# Shaping a nanobody against an antibiotic biosynthesis monooxygenase

Our target is an antibiotic biosynthesis monooxygenase from Actinomycetospora succinea, possibly just one domain of it. The site brings together helical surfaces, a glycine- and proline-rich loop, and nonpolar residues on nearby strands.

Here is the target: MYVIHIAVSLKPGRADEALRSLTDHIVPMSKQRPGFVKGTWYGDGESQGFALLTYSSRELAEQAAADISSTGPGADDPIALESVDVYAVQAEA

And here is our starting nanobody: QVQLQESGGGLVQAGGSLRLSCAASGSISSFYQVGWYRQAPGKEREFVAAIKSNGSIEYADSVKGRFTISRDNAKNTVYLQMNSLKPEDTAVYYCAVVTFWSPRPSYWGQGTQVTVSS

A model of the two together, with the target as the first chain:
Amino acid sequence: MYVIHIAVSLKPGRADEALRSLTDHIVPMSKQRPGFVKGTWYGDGESQGFALLTYSSRELAEQAAADISSTGPGADDPIALESVDVYAVQAEA
Amino acid sequence: QVQLQESGGGLVQAGGSLRLSCAASGSISSFYQVGWYRQAPGKEREFVAAIKSNGSIEYADSVKGRFTISRDNAKNTVYLQMNSLKPEDTAVYYCAVVTFWSPRPSYWGQGTQVTVSS
Repeated sequence: MYVIHIAVSLKPGRADEALRSLTDHIVPMSKQRPGFVKGTWYGDGESQGFALLTYSSRELAEQAAADISSTGPGADDPIALESVDVYAVQAEA
Repeated sequence: QVQLQESGGGLVQAGGSLRLSCAASGSISSFYQVGWYRQAPGKEREFVAAIKSNGSIEYADSVKGRFTISRDNAKNTVYLQMNSLKPEDTAVYYCAVVTFWSPRPSYWGQGTQVTVSS
């Protein structure tokens, strides 16, 4: 299995909007992607957000990461994309 | 980022037809939704039609049965076929993209004018 690690920043004064978008839109949309296994979204609730998204194959993880990178948040969205990286899962507990 | 270019607007008689096109940079199959909105002078921008990544389609009640949204993934283009046009359809029509990041449109085209004369 492979993971995508995503880092975002939350725009000043817009953290509540960003967190609503996370639960109402980003999470449901992520669950619909081919090969999605599970996700953990975490952060400080104020300025930084992260996601660790597990995919069933390298190809599907890399395709998702490419889509995420190419079609990032718009200028008026409450978040900005900082990084997207793909790694192999080496162990889980 | 995503760039959108509308075309196909113009002047048409009531009862006539127009086909609008929205060409996108990047793959439109990776967007959550591509849709059409319109704004008449002095009014708020209103929803017209949308097609989601899973193929489901939604129309505003005022255009159901007259307008048809479709997409061509190979050309990265979304279309709005507008039939049985009425003077009240006169507006600037905007293409907009909803991404997986936000439930509201994040990217907009510059718009194309549609004018329906009686």

Numbering runs sequentially along each chain, without an antibody scheme. Every structure and effect we discuss is computed rather than measured.

At the start, the binder's CDR1 meets target H25, M29, D67 and T71, while its CDR3 reaches from H25 across the loop spanning T71 to D77.

## 1. P103I

After P103I, the predicted affinity for the target is higher. This CDR3 proline touches only target H25, whereas isoleucine also lies against E17, R20 and S21. The branched side chain probably covers more of the helix, including the nonpolar stems of its charged residues. We carry P103I forward.

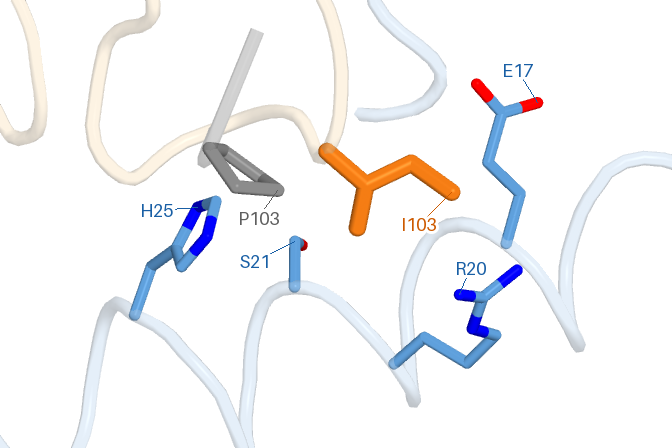
P103I beside target E17, R20, S21 and H25, with the old side chain gray, the new one orange and target residues blue. Only one of the repeated predictions is pictured each time, with dashes for its possible hydrogen bonds; the discussion ignores those that don't recur across predictions.

## 2. I103P and R104T

Engineered into the best design so far, I103P and R104T loosen predicted binding. Proline falls back to target H25 alone. Binder R104, though close to the like-charged target R14, forms a salt bridge with E17; threonine finds no lasting partner. The pose also shifts. Either mutation could contribute, and we keep neither.

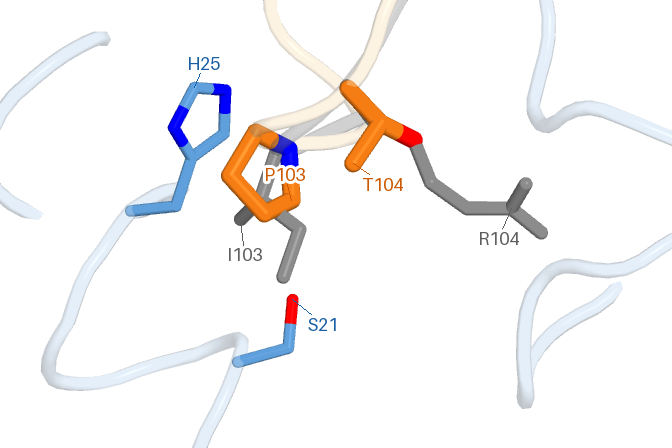
I103P and R104T near target S21 and H25, with the old binder laid onto the new pose.

## 3. W101I

Adding W101I to the binder should make binding much weaker. This CDR3 tryptophan nestles among target V8, I68, G72, P73, I79 and L81, and hydrogen-bonds to the T71 backbone. With isoleucine, no reliable binding pose emerges. Being nonpolar is apparently not enough to replace that broad ring, so W101 stays.

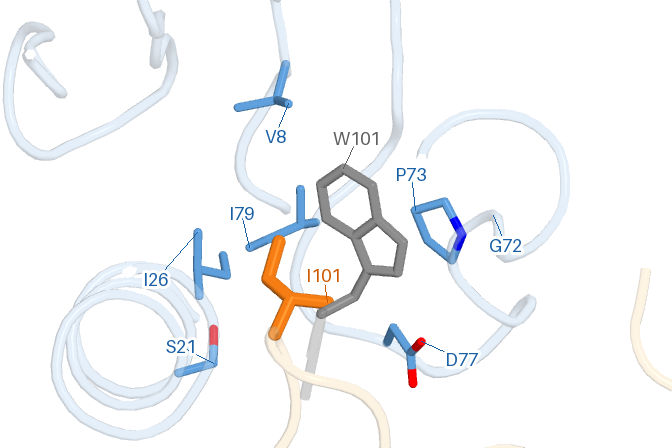
W101I laid onto the earlier design's pose, among target V8, S21, I26, G72, P73, D77 and I79.

## 4. Y32H

With Y32H on the binder, predicted binding goes down. In CDR1, tyrosine rests against target H25 and M29, while histidine keeps only H25. The smaller, more polar ring may cover this helical patch less well. We keep Y32.

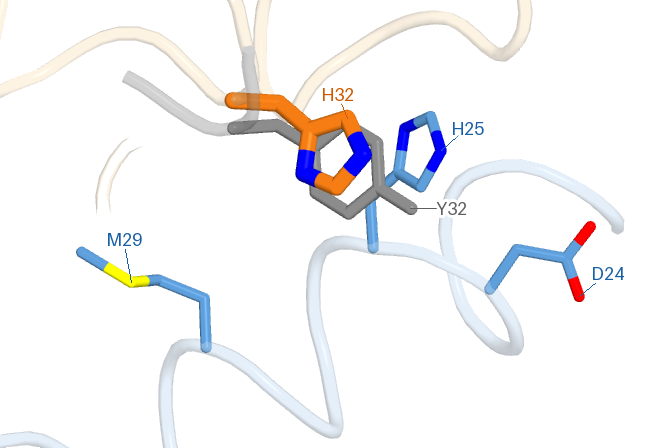
Y32H beside target D24, H25 and M29.

## 5. F100R

The F100R variant is predicted to far outperform the best design so far. In CDR3, phenylalanine touches target H25, I26, M29 and I68. Arginine gives up H25, retains the others and adds a salt bridge to D67. It likely suits this spot because its long stem serves the nonpolar patch while its charged tip reaches the acid. Binder S30 also gains hydrogen bonds to target S70 and T71. We carry F100R forward.

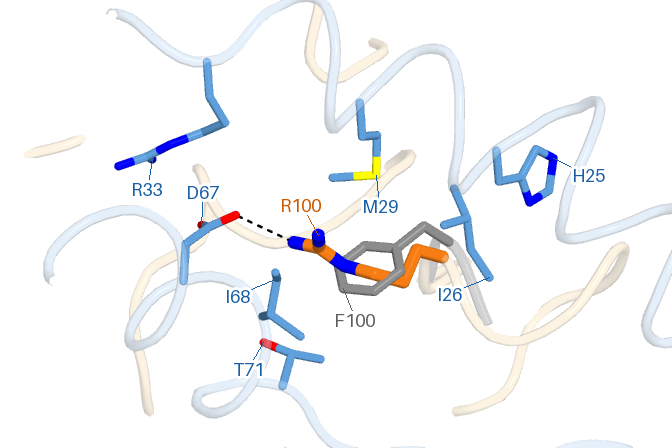
F100R among target H25, I26, M29, R33, D67, I68 and T71.

## 6. T99L

T99L in the binder sharply weakens predicted binding. This CDR3 threonine sits against target T71, and its backbone hydrogen-bonds to H25. Leucine leaves us without a dependable pose, perhaps because a purely nonpolar side chain fits poorly beside the target's loop. T99 stays.

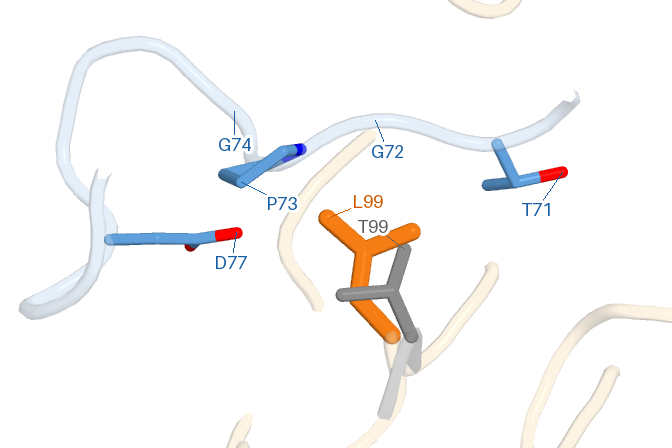
T99L laid onto the earlier design's pose, beside target T71, G72, P73, G74 and D77.

## 7. Y107S

After Y107S, the expected affinity is lower. This CDR3 tyrosine reaches the backbone of target G72 with a hydrogen bond. Serine makes no persistent contact, presumably because it is too short to reach the loop. Binder S30 also trades target S70 and T71 for D67. We keep Y107.

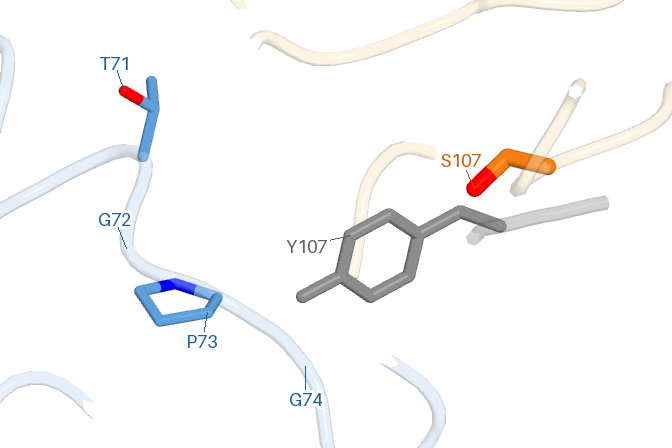
Y107S beside target T71, G72, P73 and G74.

## 8. Y32L

Introduced into the best design so far, Y32L loosens modelled binding. Leucine touches target H25 and M29 just as tyrosine does, so the local contacts don't explain the drop. Elsewhere, binder S30 loses target S70 and binder W101 loses target L81, suggesting that tyrosine helps seat the surrounding loops. Y32 remains.

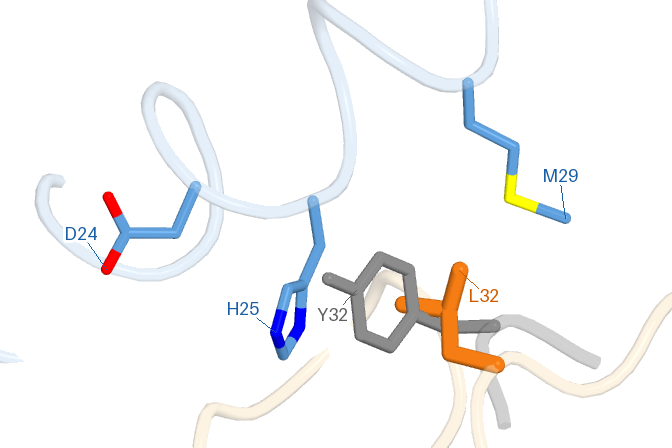
Y32L beside target D24, H25 and M29.

## 9. T99V

Adding T99V should make binding far weaker. Threonine's contacts with target H25 and T71 give way to an uncertain pose. Valine is nearly the same shape, with a methyl in place of the hydroxyl. Taken with leucine, this points to the hydroxyl as important, although the contacts in the best design so far don't show why. We retain T99.

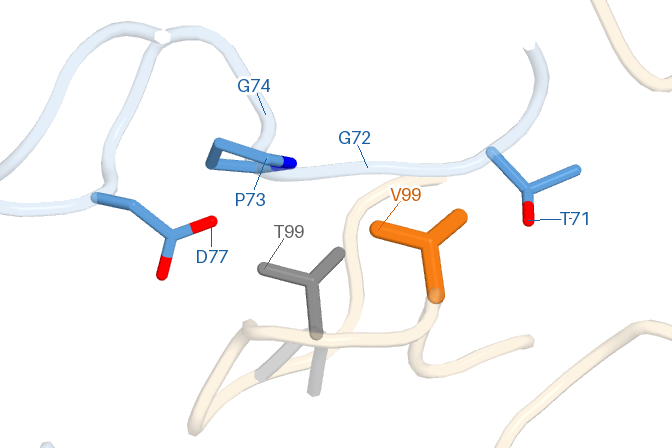
T99V beside target T71, G72, P73, G74 and D77.

## 10. W101Q

With W101Q on the binder, computed binding is down. Glutamine still touches target G72, P73 and I79, but loses I26, I68, L81 and the hydrogen bond to the T71 backbone. Like isoleucine, it probably cannot fill the space that tryptophan occupies. W101 stays.

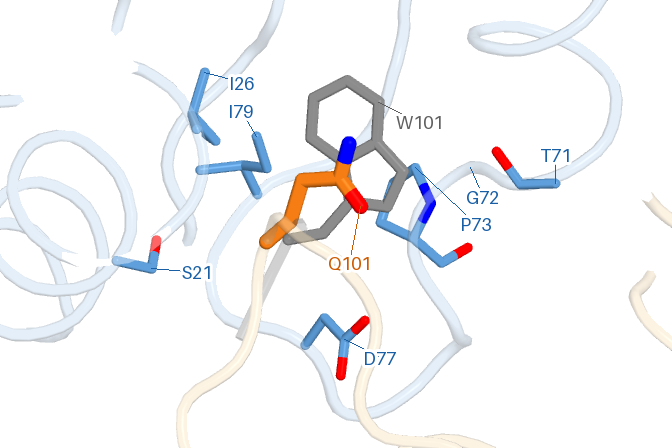
W101Q among target S21, I26, T71, G72, P73, D77 and I79.

## 11. S53F and S102G

Together, S53F and S102G are predicted to outperform the best design so far. In CDR2, serine's hydrogen bond to target Q32 gives way to a phenylalanine lying across P28, M29 and Q32, plausibly burying more nonpolar surface.

In CDR3, glycine keeps serine's backbone hydrogen bond to target H25 but drops its contact with D77, which now accepts a hydrogen bond from binder T99. We cannot divide the credit between the mutations, and both go forward.

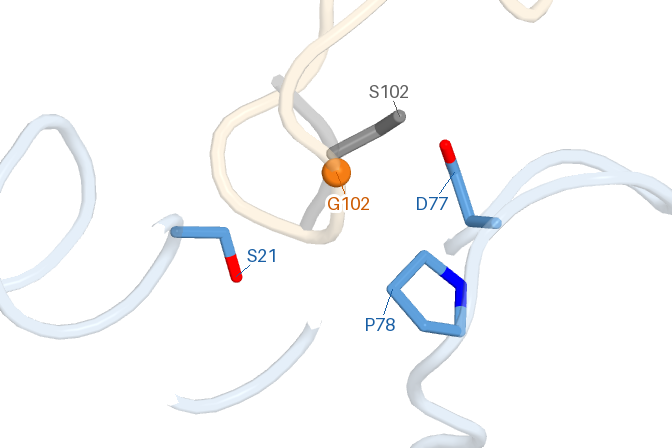
S102G near target S21, D77 and P78.

## 12. Y32H and R100H

Y32H and R100H in the binder greatly weaken predicted binding. H32 keeps tyrosine's contacts with target H25 and M29, and adds a hydrogen bond to H25. H100 touches target H25, I26 and M29, but loses arginine's hold on D67 and I68. Histidine, short and mostly neutral, is probably a poor partner for that acid. Since Y32H alone was also unfavorable, both may contribute. Neither is kept.

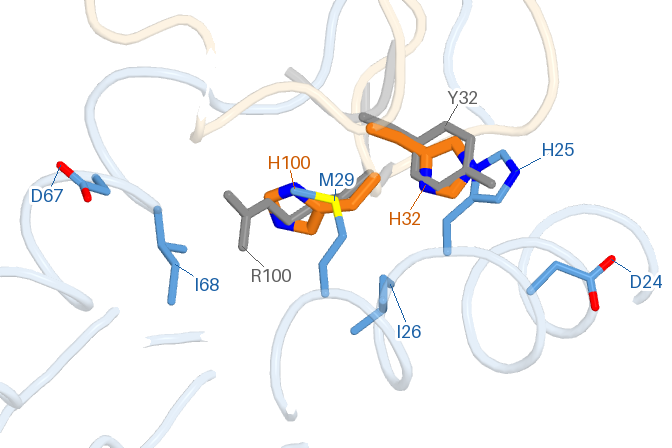
R100H and Y32H among target D24, H25, I26, M29, D67 and I68.

## 13. Y107F

After Y107F, the predicted affinity is about the same. Phenylalanine loses tyrosine's hydrogen bonds to the backbone of target G72 and P73, yet still rests on G74. Compare serine, which has a hydroxyl but no ring: the ring appears to matter more. With no clear gain, Y107 stays.

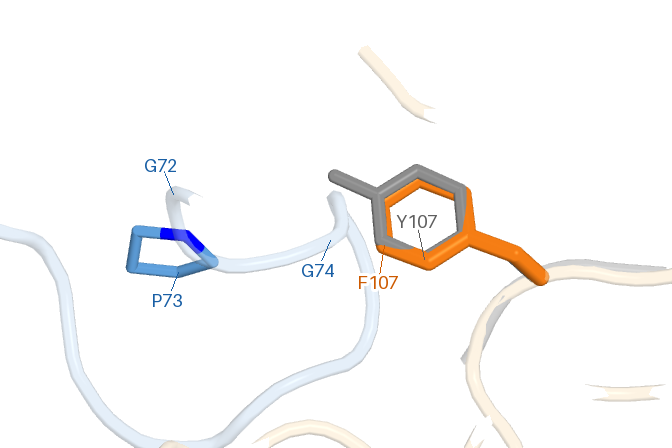
Y107F beside target G72, P73 and G74.

## 14. Y32L

Built into the best design so far, which now includes F53 and G102, Y32L loosens predicted binding severely. Where tyrosine meets target H25 and M29, leucine only grazes M29. Hydrogen bonds from binder S30 to target S70 and from binder T99 to target H25 also vanish. The cost of a mutation apparently depends on its surroundings. We keep Y32.

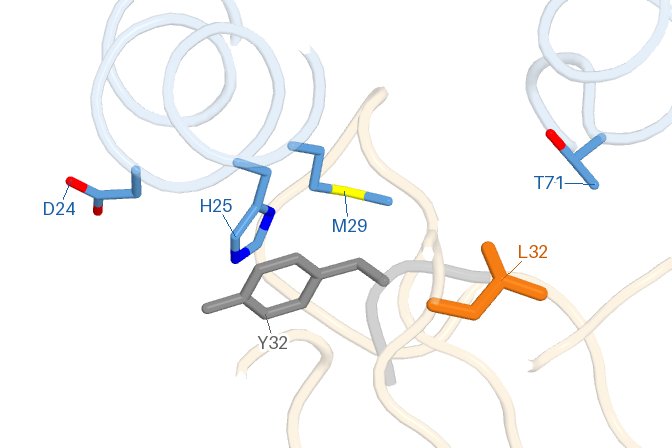
Y32L near target D24, H25, M29 and T71.

## 15. R100D

Adding R100D should make binding much weaker. Aspartate touches target H25, I26 and M29, but arginine's I68 contact is gone, along with its salt bridge and hydrogen bond to D67. A short, negative side chain is likely unwelcome near nonpolar residues and another acid. R100 stays.

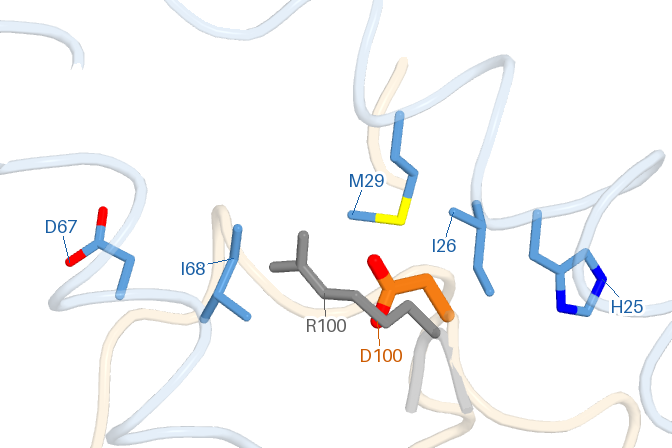
R100D among target H25, I26, M29, D67 and I68.

## 16. Y107T

With Y107T on the binder, predicted binding falls. Tyrosine engages target G72, P73 and G74, whereas threonine holds no consistent contact. Binder S30 also loses its hydrogen bonds to target S70 and T71. As with serine, the likely problem is reach, and we keep Y107.

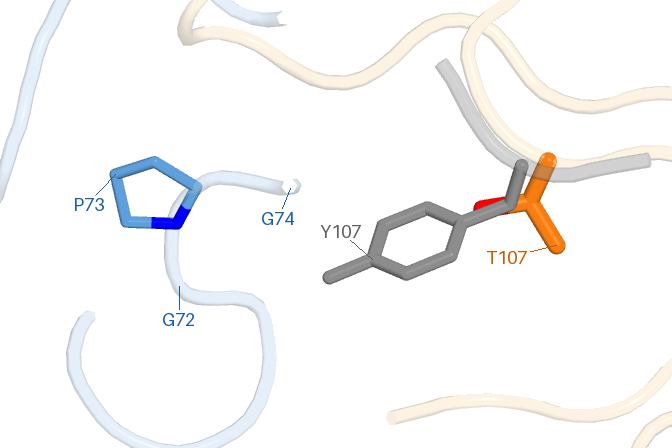
Y107T beside target G72, P73 and G74.

## What this target wants

The best design overall comes from variant 11 and carries S53F, F100R, S102G and P103I. It is predicted to bind far better than the start, with a confidently modelled interface.

Here is its sequence: QVQLQESGGGLVQAGGSLRLSCAASGSISSFYQVGWYRQAPGKEREFVAAIKFNGSIEYADSVKGRFTISRDNAKNTVYLQMNSLKPEDTAVYYCAVVTRWGIRPSYWGQGTQVTVSS

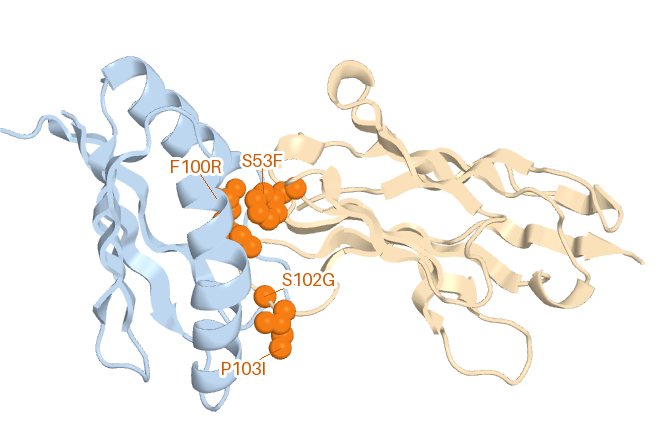
The whole final complex, with the target pale blue, the binder pale orange and side chains that differ from the start as orange spheres.

The predictions favor an interface centered on CDR3. They call for tryptophan at binder position 101, against target I68, I79, L81 and the adjoining loop. At 100, they favor arginine, long enough to cross target I26 and M29 and positively charged to meet D67. At 99, they prefer small, polar threonine beside target T71 and D77, and at 103, nonpolar isoleucine along the helix bearing H25.

Around that core, they favor tyrosine at binder position 32, against target H25 and M29, and an aromatic ring at 107, over target G74. F53 and G102 are supported only as a pair, and R104's salt bridge is never tested alone.

The predictions warn against nonpolar replacements at 99, a short or acidic side chain at 100, and smaller substitutes for the aromatic rings at 32, 101 and 107.